Engineer: The target is a DUF3168 domain-containing protein, or possibly one domain of it: MEEKEKLTIQDAGNAQKGILALALAYPDYPKLFKADNTTIRWNSVNTDRSIGLFPMQGAVYLKKYVSGSYVAQMPFQMVYKCAPTTNKASIEAQDMLNSLAAWMEESGIEFKDPHLTLQSIARTSPVFGSEQDDKTVMYAVNMQLKYFYKK

The starting design is a 78-residue minibinder: GSAEEAERQRRIAERVLEEQGAPSVLRIQFRSLAARGLFSMKEFIASLEFVARQAKDDGDLRDLYEATERILAALRAQ

The predicted pose of the binder on its target:
């Protein structure tokens, strides 16, 4: 009988803002970062201990129906940049991204526009790392927001 | 500490969120913290402070920032 609260966004044009807001609501950041100055930004990431969310390329429409209804997506990548000095720190960074992704998948969003229905927020890749220089690694996971528009 | 104190803190936070008309993102955050063991007002305030810091200078997040600061003020007044 428990009703699950979901983040509500106006329409698909606000999907990026909605995804950013949903990521900001992840409750474990303070445990992970201890009141530091970690940032979460759209289309950018700072030099250390920061999270960026980036749009990814891909077809907007996955399926169009004769009625004018369609299934669409907004693919995005979540990136965490840090300078791990131990294997433990590296594993913890990957675990954080996996936990954030899982939380977003389970939380979901809803649309104020009654024509729109969320189909999923889902990971489309495992977490992977990319070394940037001697000290930093960018950990990333690919995500997909998928929704249905009913004409 | 105790389960009774945790439940008291949870109810206070829930009341403040309702009275202040909290946006859904903050209600979701509250529910996540409330669902995983003994609720801590200190942890919830820390989570809200993180949100406020992220939203402070981002024009796209101005409404979130203002709501978060309003809720923080109300929680601290308890």
């Amino acid at each position: 009988m428990e009703e699950k609260e979901k983040l509500t966004i106006q329409d698909a044009g606000n999907a990026q803002k909605g995804i950013l807001a949903l990521a900001l609501a992840y409750p474990d950041y303070p445990k992970l970062f201890k009141a530091d100055n970690t940032t979460i930004r759209w289309n950018s990431v700072n030099t250390d201990r920061s999270i960026g969310l980036f749009p990814m390329q891909g077809a907007v429409y996955l399926k169009k129906y004769v009625s004018g209804s369609y299934v669409a997506q907004m693919p995005f990548q979540m990136v965490y940049k840090c300078a791990p000095t131990t294997n433990k720190a590296s594993i913890e960074a990957q675990d954080m991204l996996n936990s954030l992704a899982a939380w977003m998948e389970e939380s979901g969003i809803e649309f104020k526009d009654p024509h729109l229905t969320l189909q999923s927020i889902a990971r489309t890749s495992p977490v992977f790392g990319s070394e940037q220089d001697d000290k930093t690694v960018m950990y990333a996971v690919n995500m997909q927001l998928k929704y249905f528009y009913k004409k | 500490g105790s389960a009774e104190e945790a439940e008291r803190q949870r109810r206070i936070a829930e009341r403040v969120l309702e009275e202040q008309g909290a946006p859904s993102v903050l209600r979701i955050q509250f529910r996540s913290l409330a669902a995983r063991g003994l609720f801590s007002m200190k942890e919830f305030i820390a989570s809200l402070e993180f949100v406020a810091r992220q939203a402070k200078d981002d024009g796209d997040l101005r409404d979130l920032y203002e709501a978060t600061e309003r809720i923080l003020a109300a929680l601290r007044a308890q």

Where do they meet?

Analyst: Binder helix 2 lies against target Glu5 to Thr8, Ala25, Pro27 and Trp103, and the loop after it reaches target Asp28. Helix 3 covers target Leu24, Tyr29 and Pro30 and the stretch from Asp36 to Ile40. All structures and binding effects here are predicted by computation, not measured.

Engineer: The first step is Ser47→Asp, in binder helix 3. What happens?

Analyst: Computed binding goes down. Serine hydrogen-bonds to the backbone of target Pro27, whereas aspartate finds no lasting partner, and binder Ala46 loses its contact with target Pro30. A charged group that cannot donate a hydrogen bond may fit poorly here. The starting design remains the template, meaning the best design so far, on which each step builds.

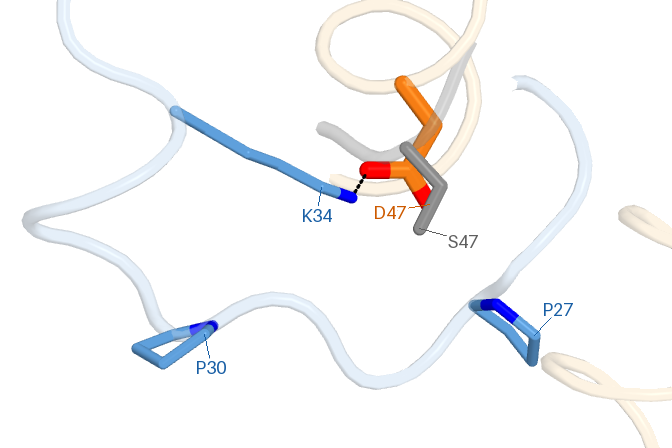
Ser47→Asp beside target Pro27, Pro30 and Lys34, with the old side chain gray, the new one orange and target residues blue. Each close-up shows one of several predicted models, with close polar atoms joined by dashes; the text follows the consensus of the predictions, so the two can differ.

Engineer: What about Phe50→Leu, a turn along that helix?

Analyst: It is expected to reduce affinity sharply. The phenylalanine rests against target Tyr29 and Ile40, and with leucine the binder has no reliable placement. Leucine is also hydrophobic, so the ring's size and flat face probably matter.

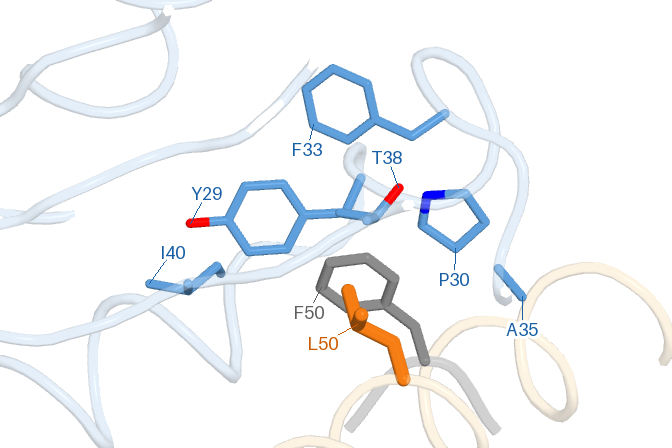
Phe50→Leu with target Tyr29, Pro30, Phe33 and Ile40.

Engineer: And Ser24→Thr, in helix 2?

Analyst: The predicted effect is neutral, so serine stays. Threonine keeps the contact with target Glu5 but trades hydrogen bonds to the backbone of Lys6 and Thr8 for packing against Leu7. The gain and loss may cancel.

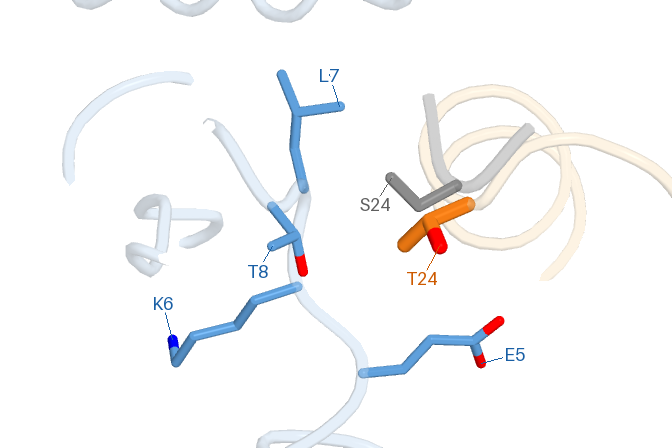
Ser24→Thr with target Glu5, Lys6, Leu7 and Thr8.

Engineer: How does Arg31→Asn fare, further along helix 2?

Analyst: Computed binding hardly moves. Arginine only grazes target Lys4 and Glu5, and asparagine is just as marginal against Glu3 and Glu5.

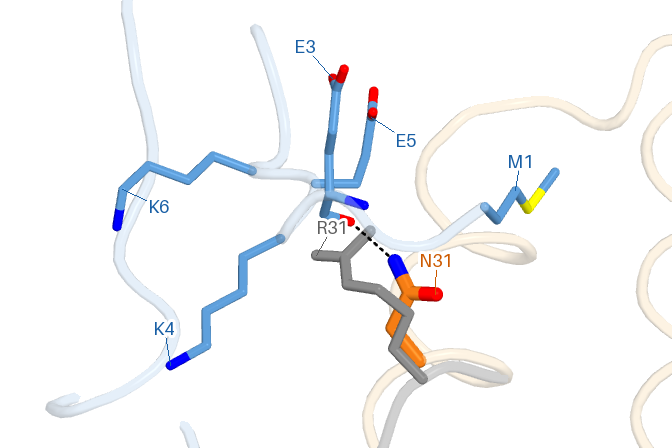
Arg31→Asn near target Glu3, Lys4 and Glu5.

Engineer: And Arg31→His?

Analyst: Again, no real change in affinity is expected. Histidine merely brushes target Glu5. This position seems to contribute little with any of these side chains, and the template keeps arginine.

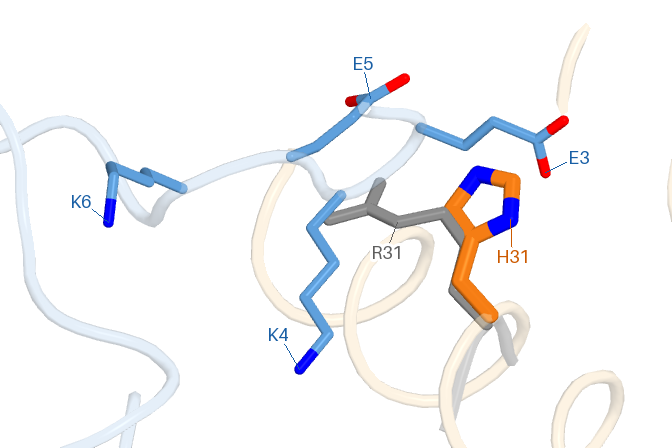
Arg31→His near target Glu3, Lys4, Glu5 and Lys6.

Engineer: Back in helix 3, what does Ser47→Met do?

Analyst: Its predicted effect is negative. Methionine cannot replace serine's hydrogen bond to target Pro27, and its length may crowd the site. The modelled arrangement is too uncertain to assign new contacts.

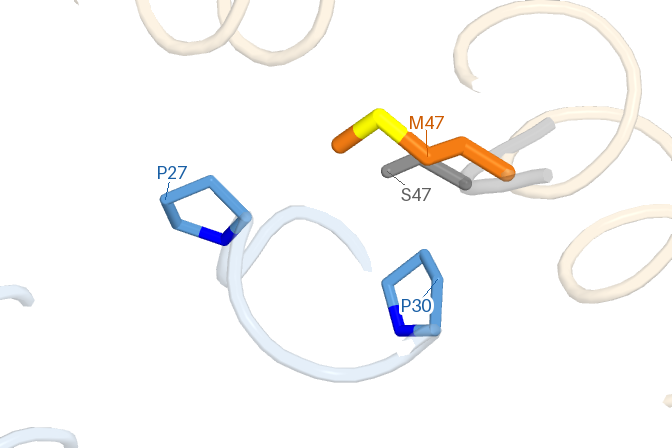
Ser47→Met with target Pro27 and Pro30.

Engineer: What about Ser47→Tyr?

Analyst: That is also expected to reduce affinity, and no dependable pose emerges. Tyrosine has a hydroxyl, but at the end of a bulky ring it presumably cannot take serine's place beside target Pro27.

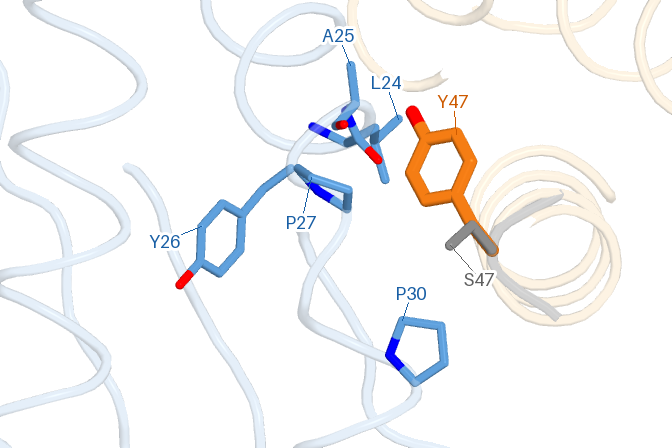
Ser47→Tyr laid onto the template's pose, with target Leu24 to Pro27 and Pro30.

Engineer: The next step is Gln54→Phe, also in helix 3.

Analyst: Computed binding goes up, and this becomes the template. Glutamine touches target Leu24 and Thr39 and hydrogen-bonds to the backbone of Thr38 and Ile40. Phenylalanine gives up those bonds and packs against all these residues, which suggests that covering their nonpolar surface more than repays the loss. The binder also shifts: its Ser24 loses the bond to target Lys6, and its Val25 and Arg27 stop packing against target Ala25 and Glu5, respectively.

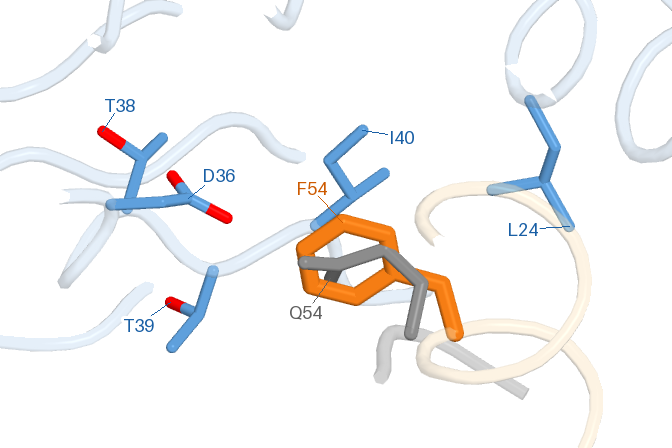
Gln54→Phe with target Leu24, Thr38, Thr39 and Ile40.

Engineer: What comes of Arg36→Val, in the loop after helix 2?

Analyst: The predicted effect is strongly negative. Arginine forms a salt bridge with target Asp28, while the short, uncharged valine holds no persistent contact. The bridge appears to be worth much more than any relief from moving a positive charge away from target Lys31.

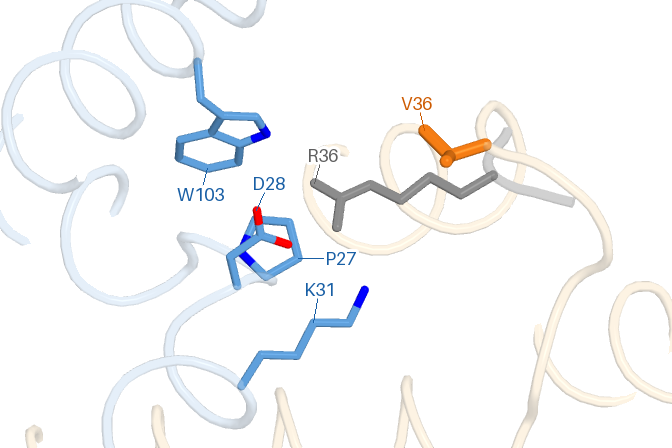
Arg36→Val with target Pro27, Asp28, Lys31 and Trp103.

Engineer: And Ser47→Gly, in helix 3?

Analyst: Computed binding falls. Glycine loses the hydrogen bond to target Pro27 and only skims Pro30. The pose shifts, bringing binder Val25 against target Leu24 and Ala25, and binder Arg27 against target Glu5. However, binder Gln29 and Ser32 lose their respective hydrogen bonds to target Ala25 and Trp103, and binder Leu61 leaves target Leu20. Some side chain may be needed to seat the helix, which glycine could also loosen.

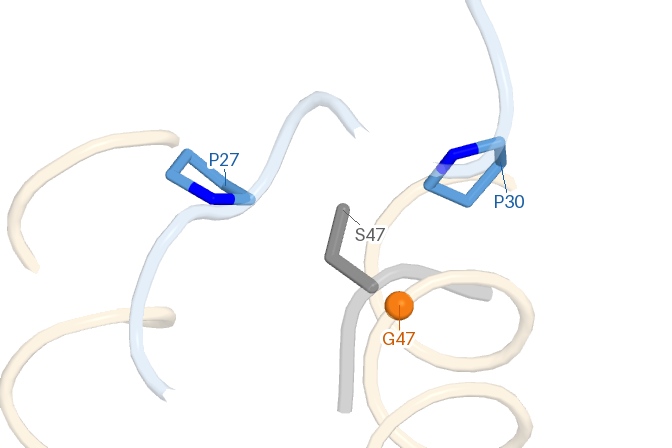
Ser47→Gly with target Pro27 and Pro30.

Engineer: How about Ser24→Phe/Ser47→Ala, in helices 2 and 3?

Analyst: The pair is expected to enhance affinity, and both mutations enter the template. Binder Ser24 by now lies against target Glu110, and phenylalanine extends that contact to the hydrophobic Ile109. Alanine replaces the hydrogen bond to target Pro27 with packing, plausibly a good match of a methyl group to a proline ring. Binder Val25 regains target Ala25, although binder Glu43 comes near the similarly charged target Asp28. Neither mutation appears alone, so the credit cannot be divided.

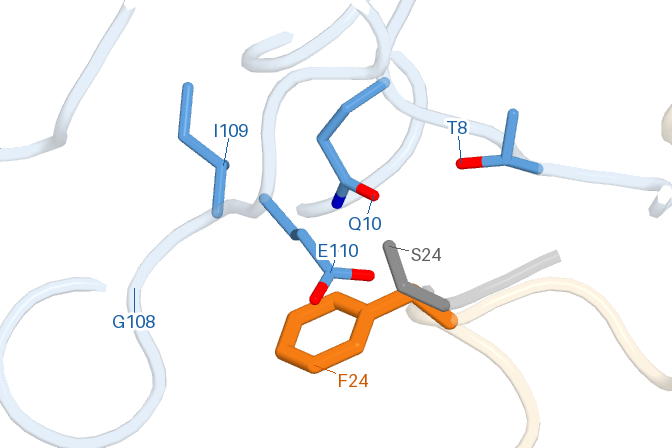
Ser24→Phe with target Gly108, Ile109 and Glu110.

Engineer: From there, what does Ala47→Val do?

Analyst: Computed binding goes down. Valine touches both target Pro27 and Pro30, and binder Arg36 gains contact with that Pro27. But binder Gln29 and Ala46 lose their packing against those prolines, so the branched side chain may be displacing its neighbours. Alanine stays.

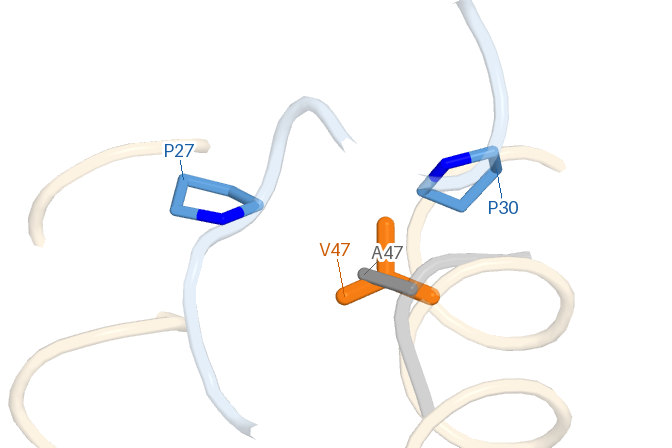
Ala47→Val with target Pro27 and Pro30.

Engineer: And Ala67→Val, in helix 4?

Analyst: A large drop in affinity is predicted. Alanine has no sustained contact with the target, yet the valine variant cannot be placed with confidence. The contacts do not explain this, though valine might disturb the binder's own helix or packing.

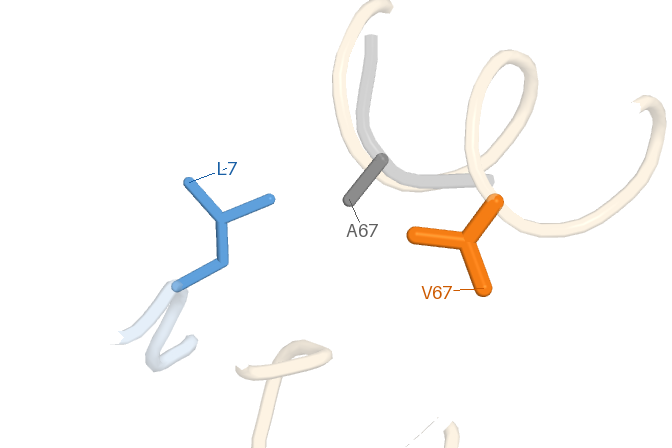
Ala67→Val laid onto the template's pose, with target Leu7.

Engineer: What about Asp58→Ser, in the loop after helix 3?

Analyst: Computed binding stays about level, and the template is unchanged. Aspartate scarcely reaches target Leu20, and serine has no stable contact. Binder Phe54 loses touch with target Thr38, apparently at little cost.

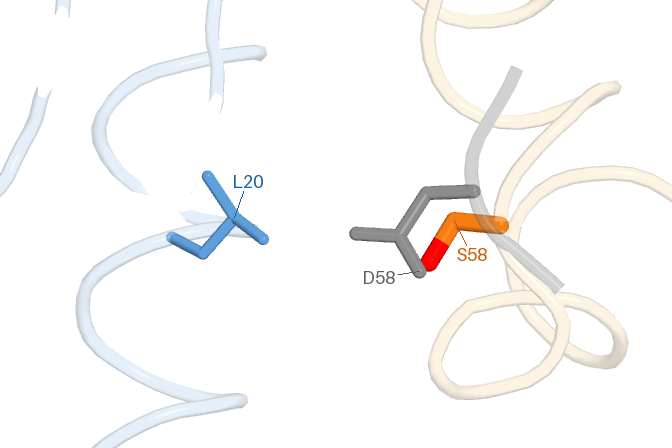
Asp58→Ser near target Leu20.

Engineer: How does Gln29→Met/Phe54→Glu turn out, in helices 2 and 3?

Analyst: The predicted effect is roughly neutral, so neither is carried forward. Methionine still touches target Ala25 but loses the backbone hydrogen bond there and the packing against Pro27. Glutamate keeps target Leu24 and Thr39, exchanging the ring's packing against Tyr29, Thr38 and Ile40 for a hydrogen bond to the Ile40 backbone and a salt bridge with Arg41. Binder Phe50 trades target Phe33 for Ile40, and binder Arg53 bonds to the backbone of target Thr38. Polar gains may offset the losses, but each mutation's own effect is unknown.

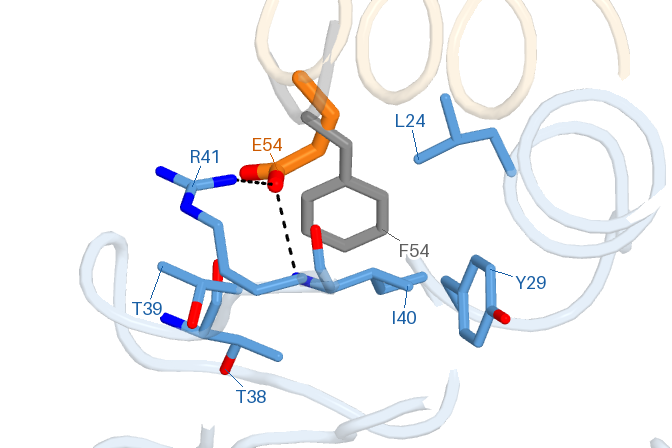
Phe54→Glu with target Leu24, Tyr29, Thr39, Ile40 and Arg41.

Engineer: And Ile28→Gln, in helix 2?

Analyst: The predicted effect is positive, and the mutation is kept. In this template, isoleucine makes only glancing contact with target Trp103 and Ser107. Glutamine hydrogen-bonds to the Ser107 backbone, so its longer, polar side chain seems to use a partner that isoleucine cannot. A new salt bridge between binder Asp60 and target Lys17 may also help.

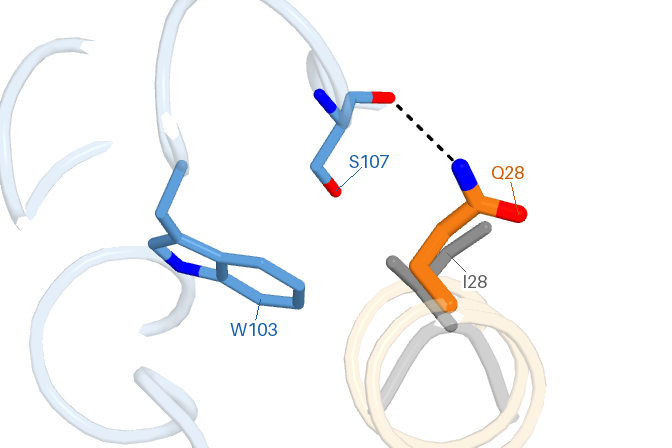
Ile28→Gln with target Trp103 and Ser107.

Engineer: Which design is best overall?

Analyst: The one carrying Ser24→Phe/Ile28→Gln/Ser47→Ala/Gln54→Phe: GSAEEAERQRRIAERVLEEQGAPFVLRQQFRSLAARGLFSMKEFIAALEFVARFAKDDGDLRDLYEATERILAALRAQ

Its computed binding is far better than the starting design's, and its interface is predicted with confidence.

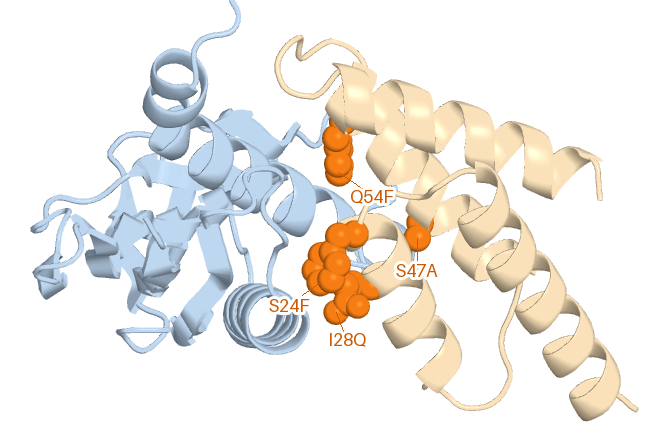
The whole final complex, with the target pale blue, the binder pale orange and side chains that differ from the start as orange spheres.

Engineer: So what does this target want from a binder?

Analyst: The predictions favor aromatic rings at binder positions 50 and 54, covering target Leu24, Tyr29, Pro30, Phe33 and Ile40. Leucine is a poor substitute at 50, while glutamate at 54 is tolerated alongside Met29. They also favor arginine at 36, paired with target Asp28, and a small side chain at 47, alanine or serine, beside target Pro27.

On helix 2, the favored design uses glutamines at 28 and 29 to hydrogen-bond to the target backbone at Ser107 and Ala25. Its Phe24 covers target Ile109 and Glu110, though that benefit is seen only together with Ala47. Binder Glu43, Asp60 and Asp63 pair with target Lys31, Lys17 and Lys112, respectively, but no step isolates their worth.

The mutations at binder positions 31 and 58 make little computed difference. The predictions argue against glycine, aspartate or anything bulkier than serine at 47, against giving up the salt bridge at 36, and against valine at 67, even though that position has no steady contact with the target.